Interviewer: The binder covers a patch of helix and adjoining loops on YdaS, the antitoxin of the YdaST toxin-antitoxin system from Alphaproteobacteria.

The target sequence is: METKHALIHLAEQLATHQGVTHYAISMRALAKGDFFKKLMSGGDCRTATAARVLIWFSENWPADLEWPRDIPRPPKNKKEAA

The starting minibinder, 86 residues long, is: MRKEIKRIIKESENELKKVGDNEEALKLLKFMRDTLKISSDPRQALKDIILVLKDRVKKAKKEGKPKDRDLIKFYESIISKLEKLL

Here is the predicted structure of the unmutated complex.
């Protein structure tokens, strides 16, 4: 699975779970409302940006939402470490 | 519903001047305007806006900076006004 398709899939699952659109997810993850709009329209993103967004999903994924099995989950940064 | 959301955004822009200039807050207000402008469903726009504001409040409270206390109250006031429209 291409990295941009994985990011789009994660955004759609999180947005549906939280009752919002990908614009809200884009703003939370990157402080830009149009990131997922551009990816969905055939745009690309830099590898470093994609990695950062993937980590953001891992760190902010709700406990009651299953992480997709076909997407490798990056290790969380220590925001919630005890 | 669009008119009520627009009014709250406009009031909030005026109130931000009293709290002090804050680039993140200005970006959030712009996001609110843009989301309302592009959405065909103002109720969905409202849900988007509320989630983003709540997330910002959560992050600011976790950081616990005393200087953000007025900014948190500002965001919470906006959230309260917007939630009444749901």
């Amino acid at each position: 699975m291409e990295t941009k398709h994985a990011l789009i899939h994660l955004a759609e699952q999180l947005a549906t779970h939280q009752g919002v659109t990908h614009y809200a997810i884009s703003m939370r993850a990157l402080a830009k409302g149009d990131f997922f709009k551009k990816l969905m329209s055939g745009g690309d993103c830099r590898t470093a940006t994609a990695a950062r967004v993937l980590i953001w999903f891992s760190e902010n994924w709700p406990a009651d939402l299953e992480w997709p099995r076909d997407i490798p989950r990056p290790p969380k940064n220590k925001k919630e470490a005890a | 519903m669009r008119k009520e959301i627009k009014r709250i955004i406009k009031e909030s822009e005026n109130e931000l001047k009293k709290v002090g200039d804050n680039e993140e807050a200005l970006k959030l207000l712009k996001f609110m305007r843009d989301t309302l402008k592009i959405s065909s469903d103002p109720r969905q726009a409202l849900k988007d806006i509320i989630l983003v504001l709540k997330d910002r409040v959560k992050k600011a409270k976790k950081e616990g900076k005393p200087k953000d206390r007025d900014l948190i109250k500002f965001y919470e006031s906006i959230i309260s006004k917007l939630e009444k429209l749901l």

How do they meet?

Designer: The structures and all effects on binding are computed predictions, with no assay behind them. From the binder's second helix, Phe31 lies against target Tyr23, Met27 and Gly33, and Ile38 against Tyr23. From its third helix, Gln44, Asp48, Leu51, Val52 and Asp55 cover the target stretch from Gln18 to Arg28.

Interviewer: Does mutating the binder's phenylalanine 31 to asparagine and leucine 51 to proline make it bind better?

Designer: No, predicted binding is far worse, with no reliable placement on the target. Phe31's ring covers target Tyr23 and Met27, while Leu51 rests on target Gln18, Val20 and Arg28. Asparagine offers less hydrophobic surface and proline tends to break helices, so either could be responsible.

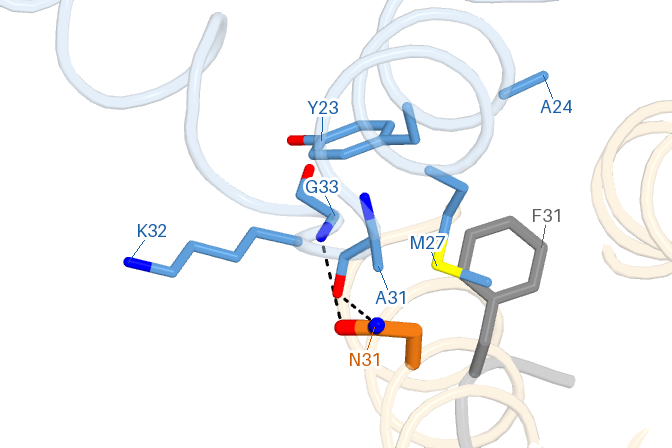
Phenylalanine 31 to asparagine near target Tyr23, Met27 and Gly33, with the old side chain gray, the new one orange and target residues blue. Dashes in these pictures mark polar contacts in a single prediction; the text counts only contacts that most of the models share.

Interviewer: Do glutamine 44 to valine and aspartate 48 to proline do anything to binding?

Designer: Yes, they weaken it greatly in the prediction, leaving the bound arrangement uncertain. Binder Gln44 hydrogen-bonds to the backbone of target Gly19, and Asp48 to both the backbone and side chain of target Thr21. Neither new side chain can make those bonds, and proline may also distort the third helix.

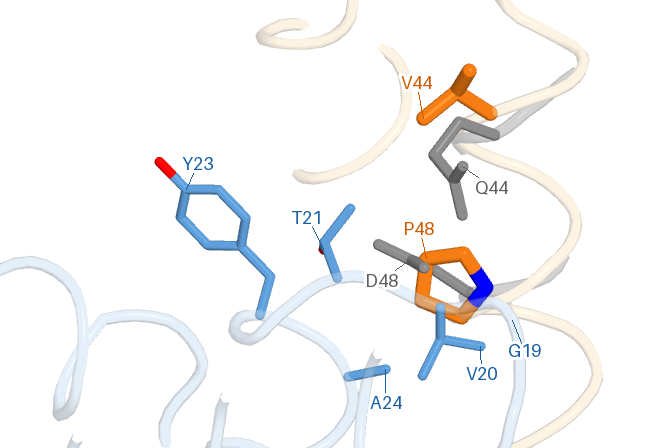
Glutamine 44 to valine and aspartate 48 to proline, overlaid on the earlier pose near target Gly19, Thr21 and Ala24.

Interviewer: What do isoleucine 38 to threonine and glutamine 44 to threonine do?

Designer: They sharply weaken modelled binding, and no convincing complex emerges. Threonine gives target Tyr23 less nonpolar surface than isoleucine does, and it is probably too short to replace glutamine's bond to target Gly19. This round cannot separate the two effects.

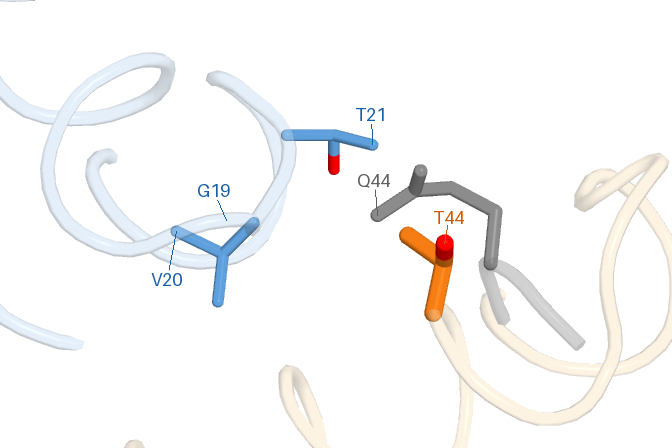
Glutamine 44 to threonine beside target Gly19, Val20 and Thr21.

Interviewer: I only have budget for improvements. Does aspartate 48 to proline with aspartate 55 to glutamate qualify?

Designer: It doesn't; expected binding falls steeply, with no dependable pose. Binder Asp55 forms a salt bridge with target Arg28, and glutamate keeps the necessary charge. I therefore suspect the proline, which removes the side chain bonding to target Thr21, though glutamate's extra length could also matter.

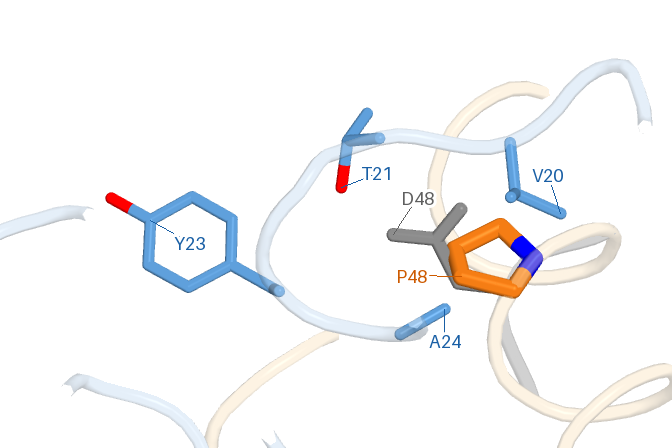
Aspartate 48 to proline, overlaid on the earlier pose near target Thr21 and Ala24.

Interviewer: Do leucine 51 to tyrosine and valine 52 to tyrosine render the binder less effective?

Designer: Yes, it is predicted to be less effective. Tyr51 keeps leucine's partners, adds target Ala24 and Ile25, and hydrogen-bonds to Arg28. Position 52 keeps target Met27 but trades Ala24 for Arg28. Elsewhere, binder Thr35 gains target Tyr23, and binder Phe31 loses Gly33. The added contacts don't explain the decline, though two neighboring rings may be an awkward fit.

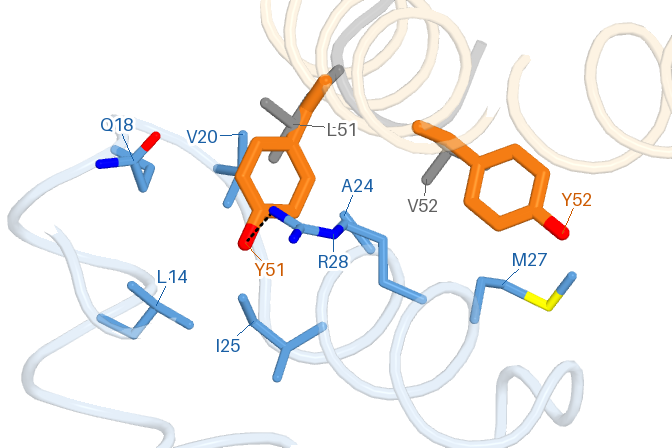
Leucine 51 to tyrosine and valine 52 to tyrosine among target Gln18, Val20, Ala24, Ile25, Met27 and Arg28.

Interviewer: Does leucine 28 to tyrosine with glutamine 44 to leucine improve binding?

Designer: No, computed binding is much worse, and the binder's position is unresolved. Binder Leu28, in the second helix, only grazes target Met27, and a ring may not fit there. Leucine at 44 cannot supply glutamine's hydrogen bond to target Gly19, another plausible cost.

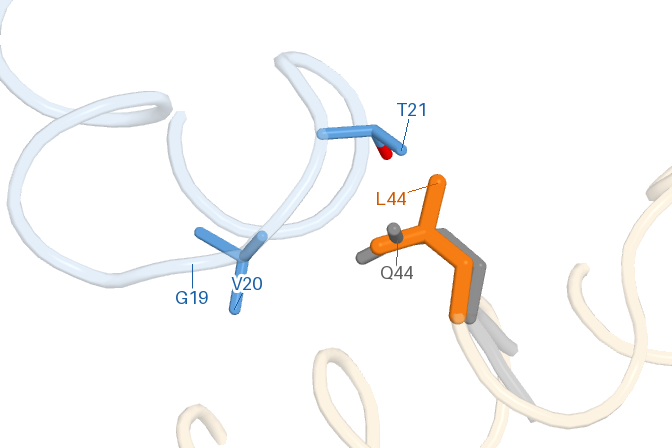
Glutamine 44 to leucine, overlaid on the earlier pose near target Gly19, Val20 and Thr21.

Interviewer: Do leucine 28 to phenylalanine and aspartate 55 to lysine have any effect?

Designer: Yes, they severely weaken predicted binding, leaving no trustworthy complex. Lysine puts a positive charge where aspartate pairs with target Arg28, probably turning attraction into repulsion. The larger side chain near target Met27 may contribute too.

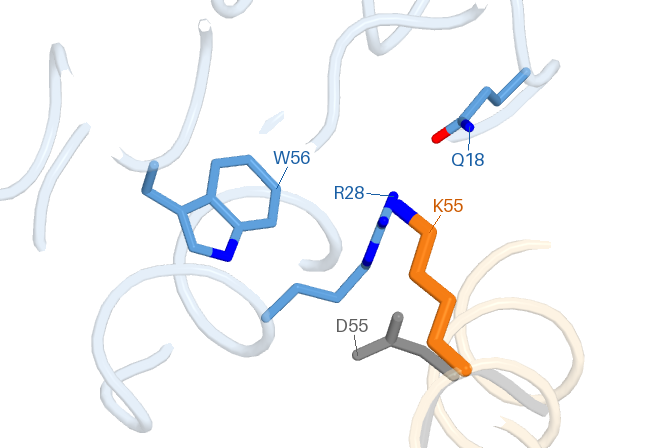
Aspartate 55 to lysine, overlaid on the earlier pose near target Gln18, Arg28 and Trp56.

Interviewer: What does lysine 6 to glutamate do?

Designer: Nothing notable; modelled binding holds about steady. Neither side chain at this first-helix position keeps contact with the target, which may be why reversing the charge is tolerated. Binder Phe31 loses its touch on target Gly33 without evident cost. The starting design remains the current lead.

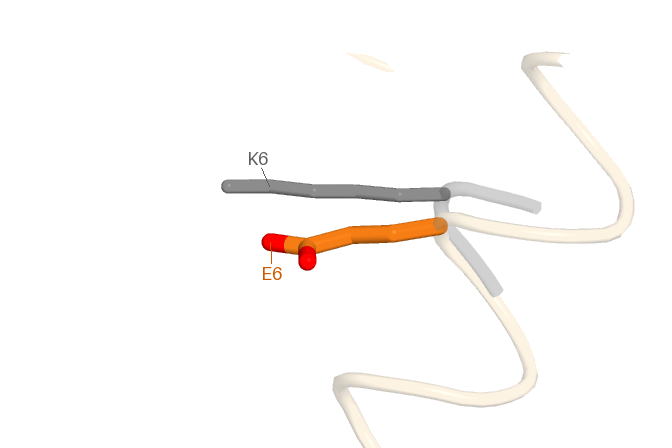
Lysine 6 to glutamate, with no target residue close enough to draw.

Interviewer: Does isoleucine 38 to threonine with alanine 60 to methionine earn a place in my budget?

Designer: It doesn't; predicted binding goes down. Thr38 loses isoleucine's contact with target Tyr23, while position 60, in the third helix, has no lasting target contact before or after. The lost hydrophobic packing is the likelier cause, although it isn't isolated.

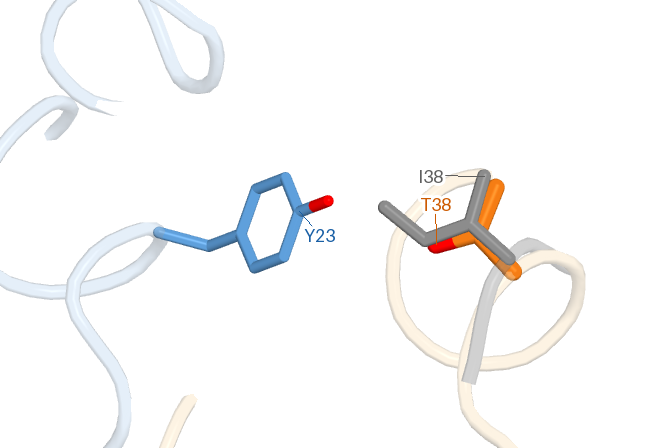
Isoleucine 38 to threonine beside target Tyr23.

Interviewer: Does leucine 86 to glutamine make the binder less effective?

Designer: No, it is predicted to be more effective, and this becomes the current lead. Residue 86 ends the binder in a loop, and neither version steadily touches the target. A polar side chain may suit that chain end, but the contacts don't explain the gain.

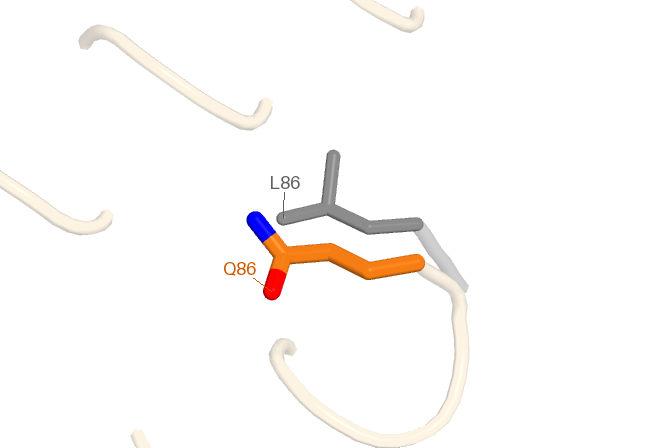
Leucine 86 to glutamine, with no target residue near enough to show.

Interviewer: With Gln86 carried forward, do glutamine 44 to threonine and lysine 62 to glutamine make it bind better?

Designer: No, expected binding is far worse, with no clear docking position. Binder Lys62, in the third helix, has no regular target partner, so suspicion falls on losing Gln44's bond to target Gly19. Every replacement of Gln44 so far accompanies a large drop, though always alongside another mutation.

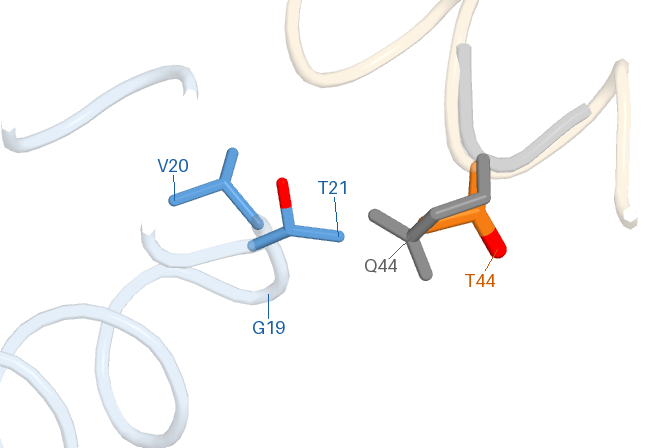
Glutamine 44 to threonine, overlaid on the earlier pose near target Gly19, Val20 and Thr21.

Interviewer: Does leucine 51 to phenylalanine do anything at all?

Designer: Yes, it greatly weakens computed binding. The ring keeps target Gln18, Val20 and Arg28 and adds Ala24 and Ile25, so touching more residues is no guarantee of improvement. Perhaps the extra bulk sits poorly beside polar Gln18 and Arg28 when it offers them no hydrogen bond.

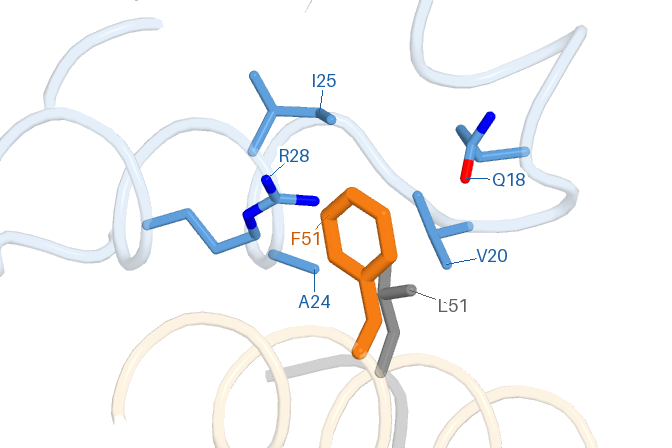
Leucine 51 to phenylalanine among target Gln18, Val20, Ala24, Ile25 and Arg28.

Interviewer: What do leucine 51 to tyrosine and alanine 60 to tyrosine do?

Designer: They strengthen predicted binding, and both join Gln86 in the current lead. Tyr51 touches the same residues as phenylalanine but also hydrogen-bonds to target Gln18 and Arg28, suggesting that its hydroxyl suits this partly polar site. Tyr60 makes no stable target contact, yet I can't exclude its contribution. The earlier decline with Tyr51 may reflect its pairing with Tyr52, a variant that lacks the Gln18 bond.

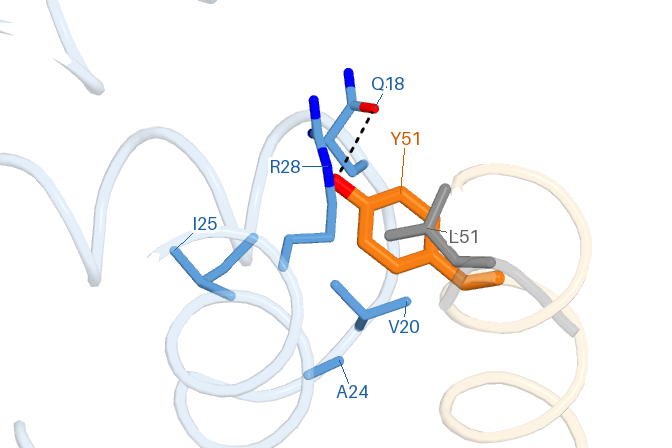
Leucine 51 to tyrosine among target Gln18, Val20, Ala24, Ile25 and Arg28.

Interviewer: Does tyrosine 51 to leucine with aspartate 55 to serine qualify as an improvement?

Designer: It doesn't; modelled binding plunges, and the pose becomes uncertain. Leucine gives up the hydrogen bonds to target Gln18 and Arg28, and serine gives up the salt bridge. Since earlier leads dock with Leu51, serine is the stronger suspect.

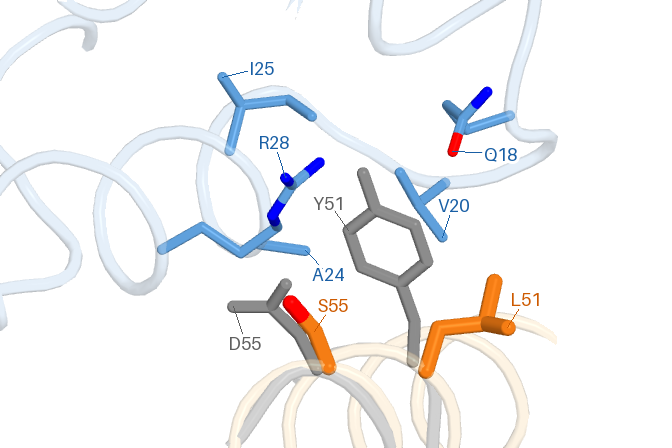
Tyrosine 51 to leucine and aspartate 55 to serine, overlaid on the earlier pose near target Gln18, Val20 and Arg28.

Interviewer: Do aspartate 48 to asparagine and aspartate 55 to tryptophan leave the binder less effective?

Designer: Yes, far less effective by prediction, with no credible bound arrangement. Asparagine resembles aspartate in shape but may accept hydrogen bonds from target Thr21 less well. Tryptophan brings bulk and no negative charge to target Arg28. Either or both could account for the loss.

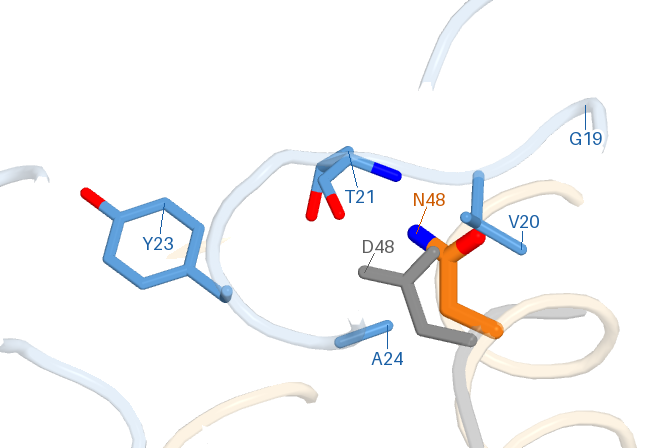
Aspartate 48 to asparagine, overlaid on the earlier pose near target Thr21, Tyr23 and Ala24.

Interviewer: Does aspartate 55 to leucine make it bind better?

Designer: No, it is predicted to bind far worse, and it cannot be placed reliably. This single mutation isolates position 55. Leucine can offer packing but no charge, so the salt bridge to target Arg28 appears to be what matters.

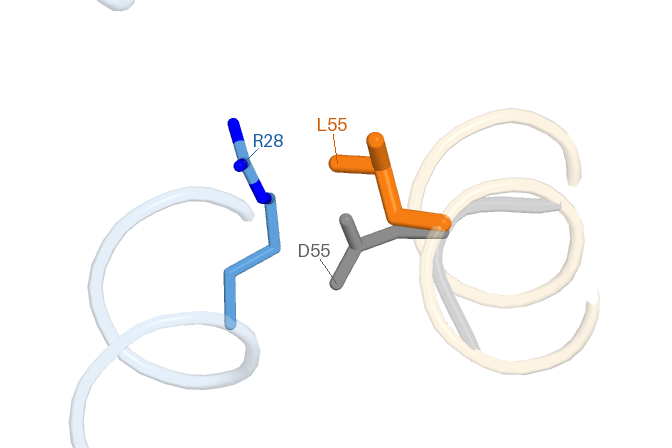
Aspartate 55 to leucine, overlaid on the earlier pose beside target Arg28.

Interviewer: Which design comes out best overall?

Designer: The one combining leucine 51 to tyrosine, alanine 60 to tyrosine and leucine 86 to glutamine. Its predicted binding is far better than the starting design's, and its interface is modelled with confidence.

Its sequence is: MRKEIKRIIKESENELKKVGDNEEALKLLKFMRDTLKISSDPRQALKDIIYVLKDRVKKYKKEGKPKDRDLIKFYESIISKLEKLQ

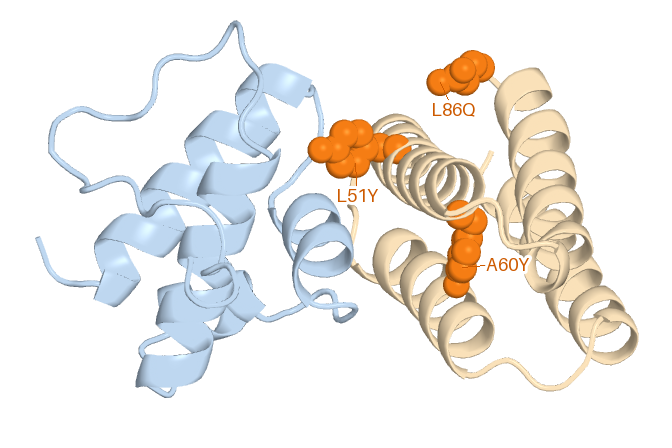
The whole final complex, with the target pale blue, the binder pale orange and side chains that differ from the start as orange spheres.

Interviewer: So what does this target want from a binder?

Designer: The predictions favor hydrophobic packing flanked by specific polar anchors. For packing, binder Phe31, Ile38 and Val52 together cover target Tyr23, Ala24 and Met27. For anchors, the binder has glutamine at 44 reaching the target's Gly19 backbone, aspartate at 48 holding Thr21, and aspartate at 55 pairing with Arg28. The case for Asp55 is clearest, because the other two change only in double mutants.

At binder position 51, they favor a tyrosine that both packs and bonds to target Gln18 and Arg28, at least alongside Tyr60. They also favor glutamine at 86, away from the interface. They argue against proline in the third helix, phenylalanine at 51, tyrosines at both 51 and 52, threonine at 38, and giving up any of the polar anchors, especially the negative charge facing target Arg28.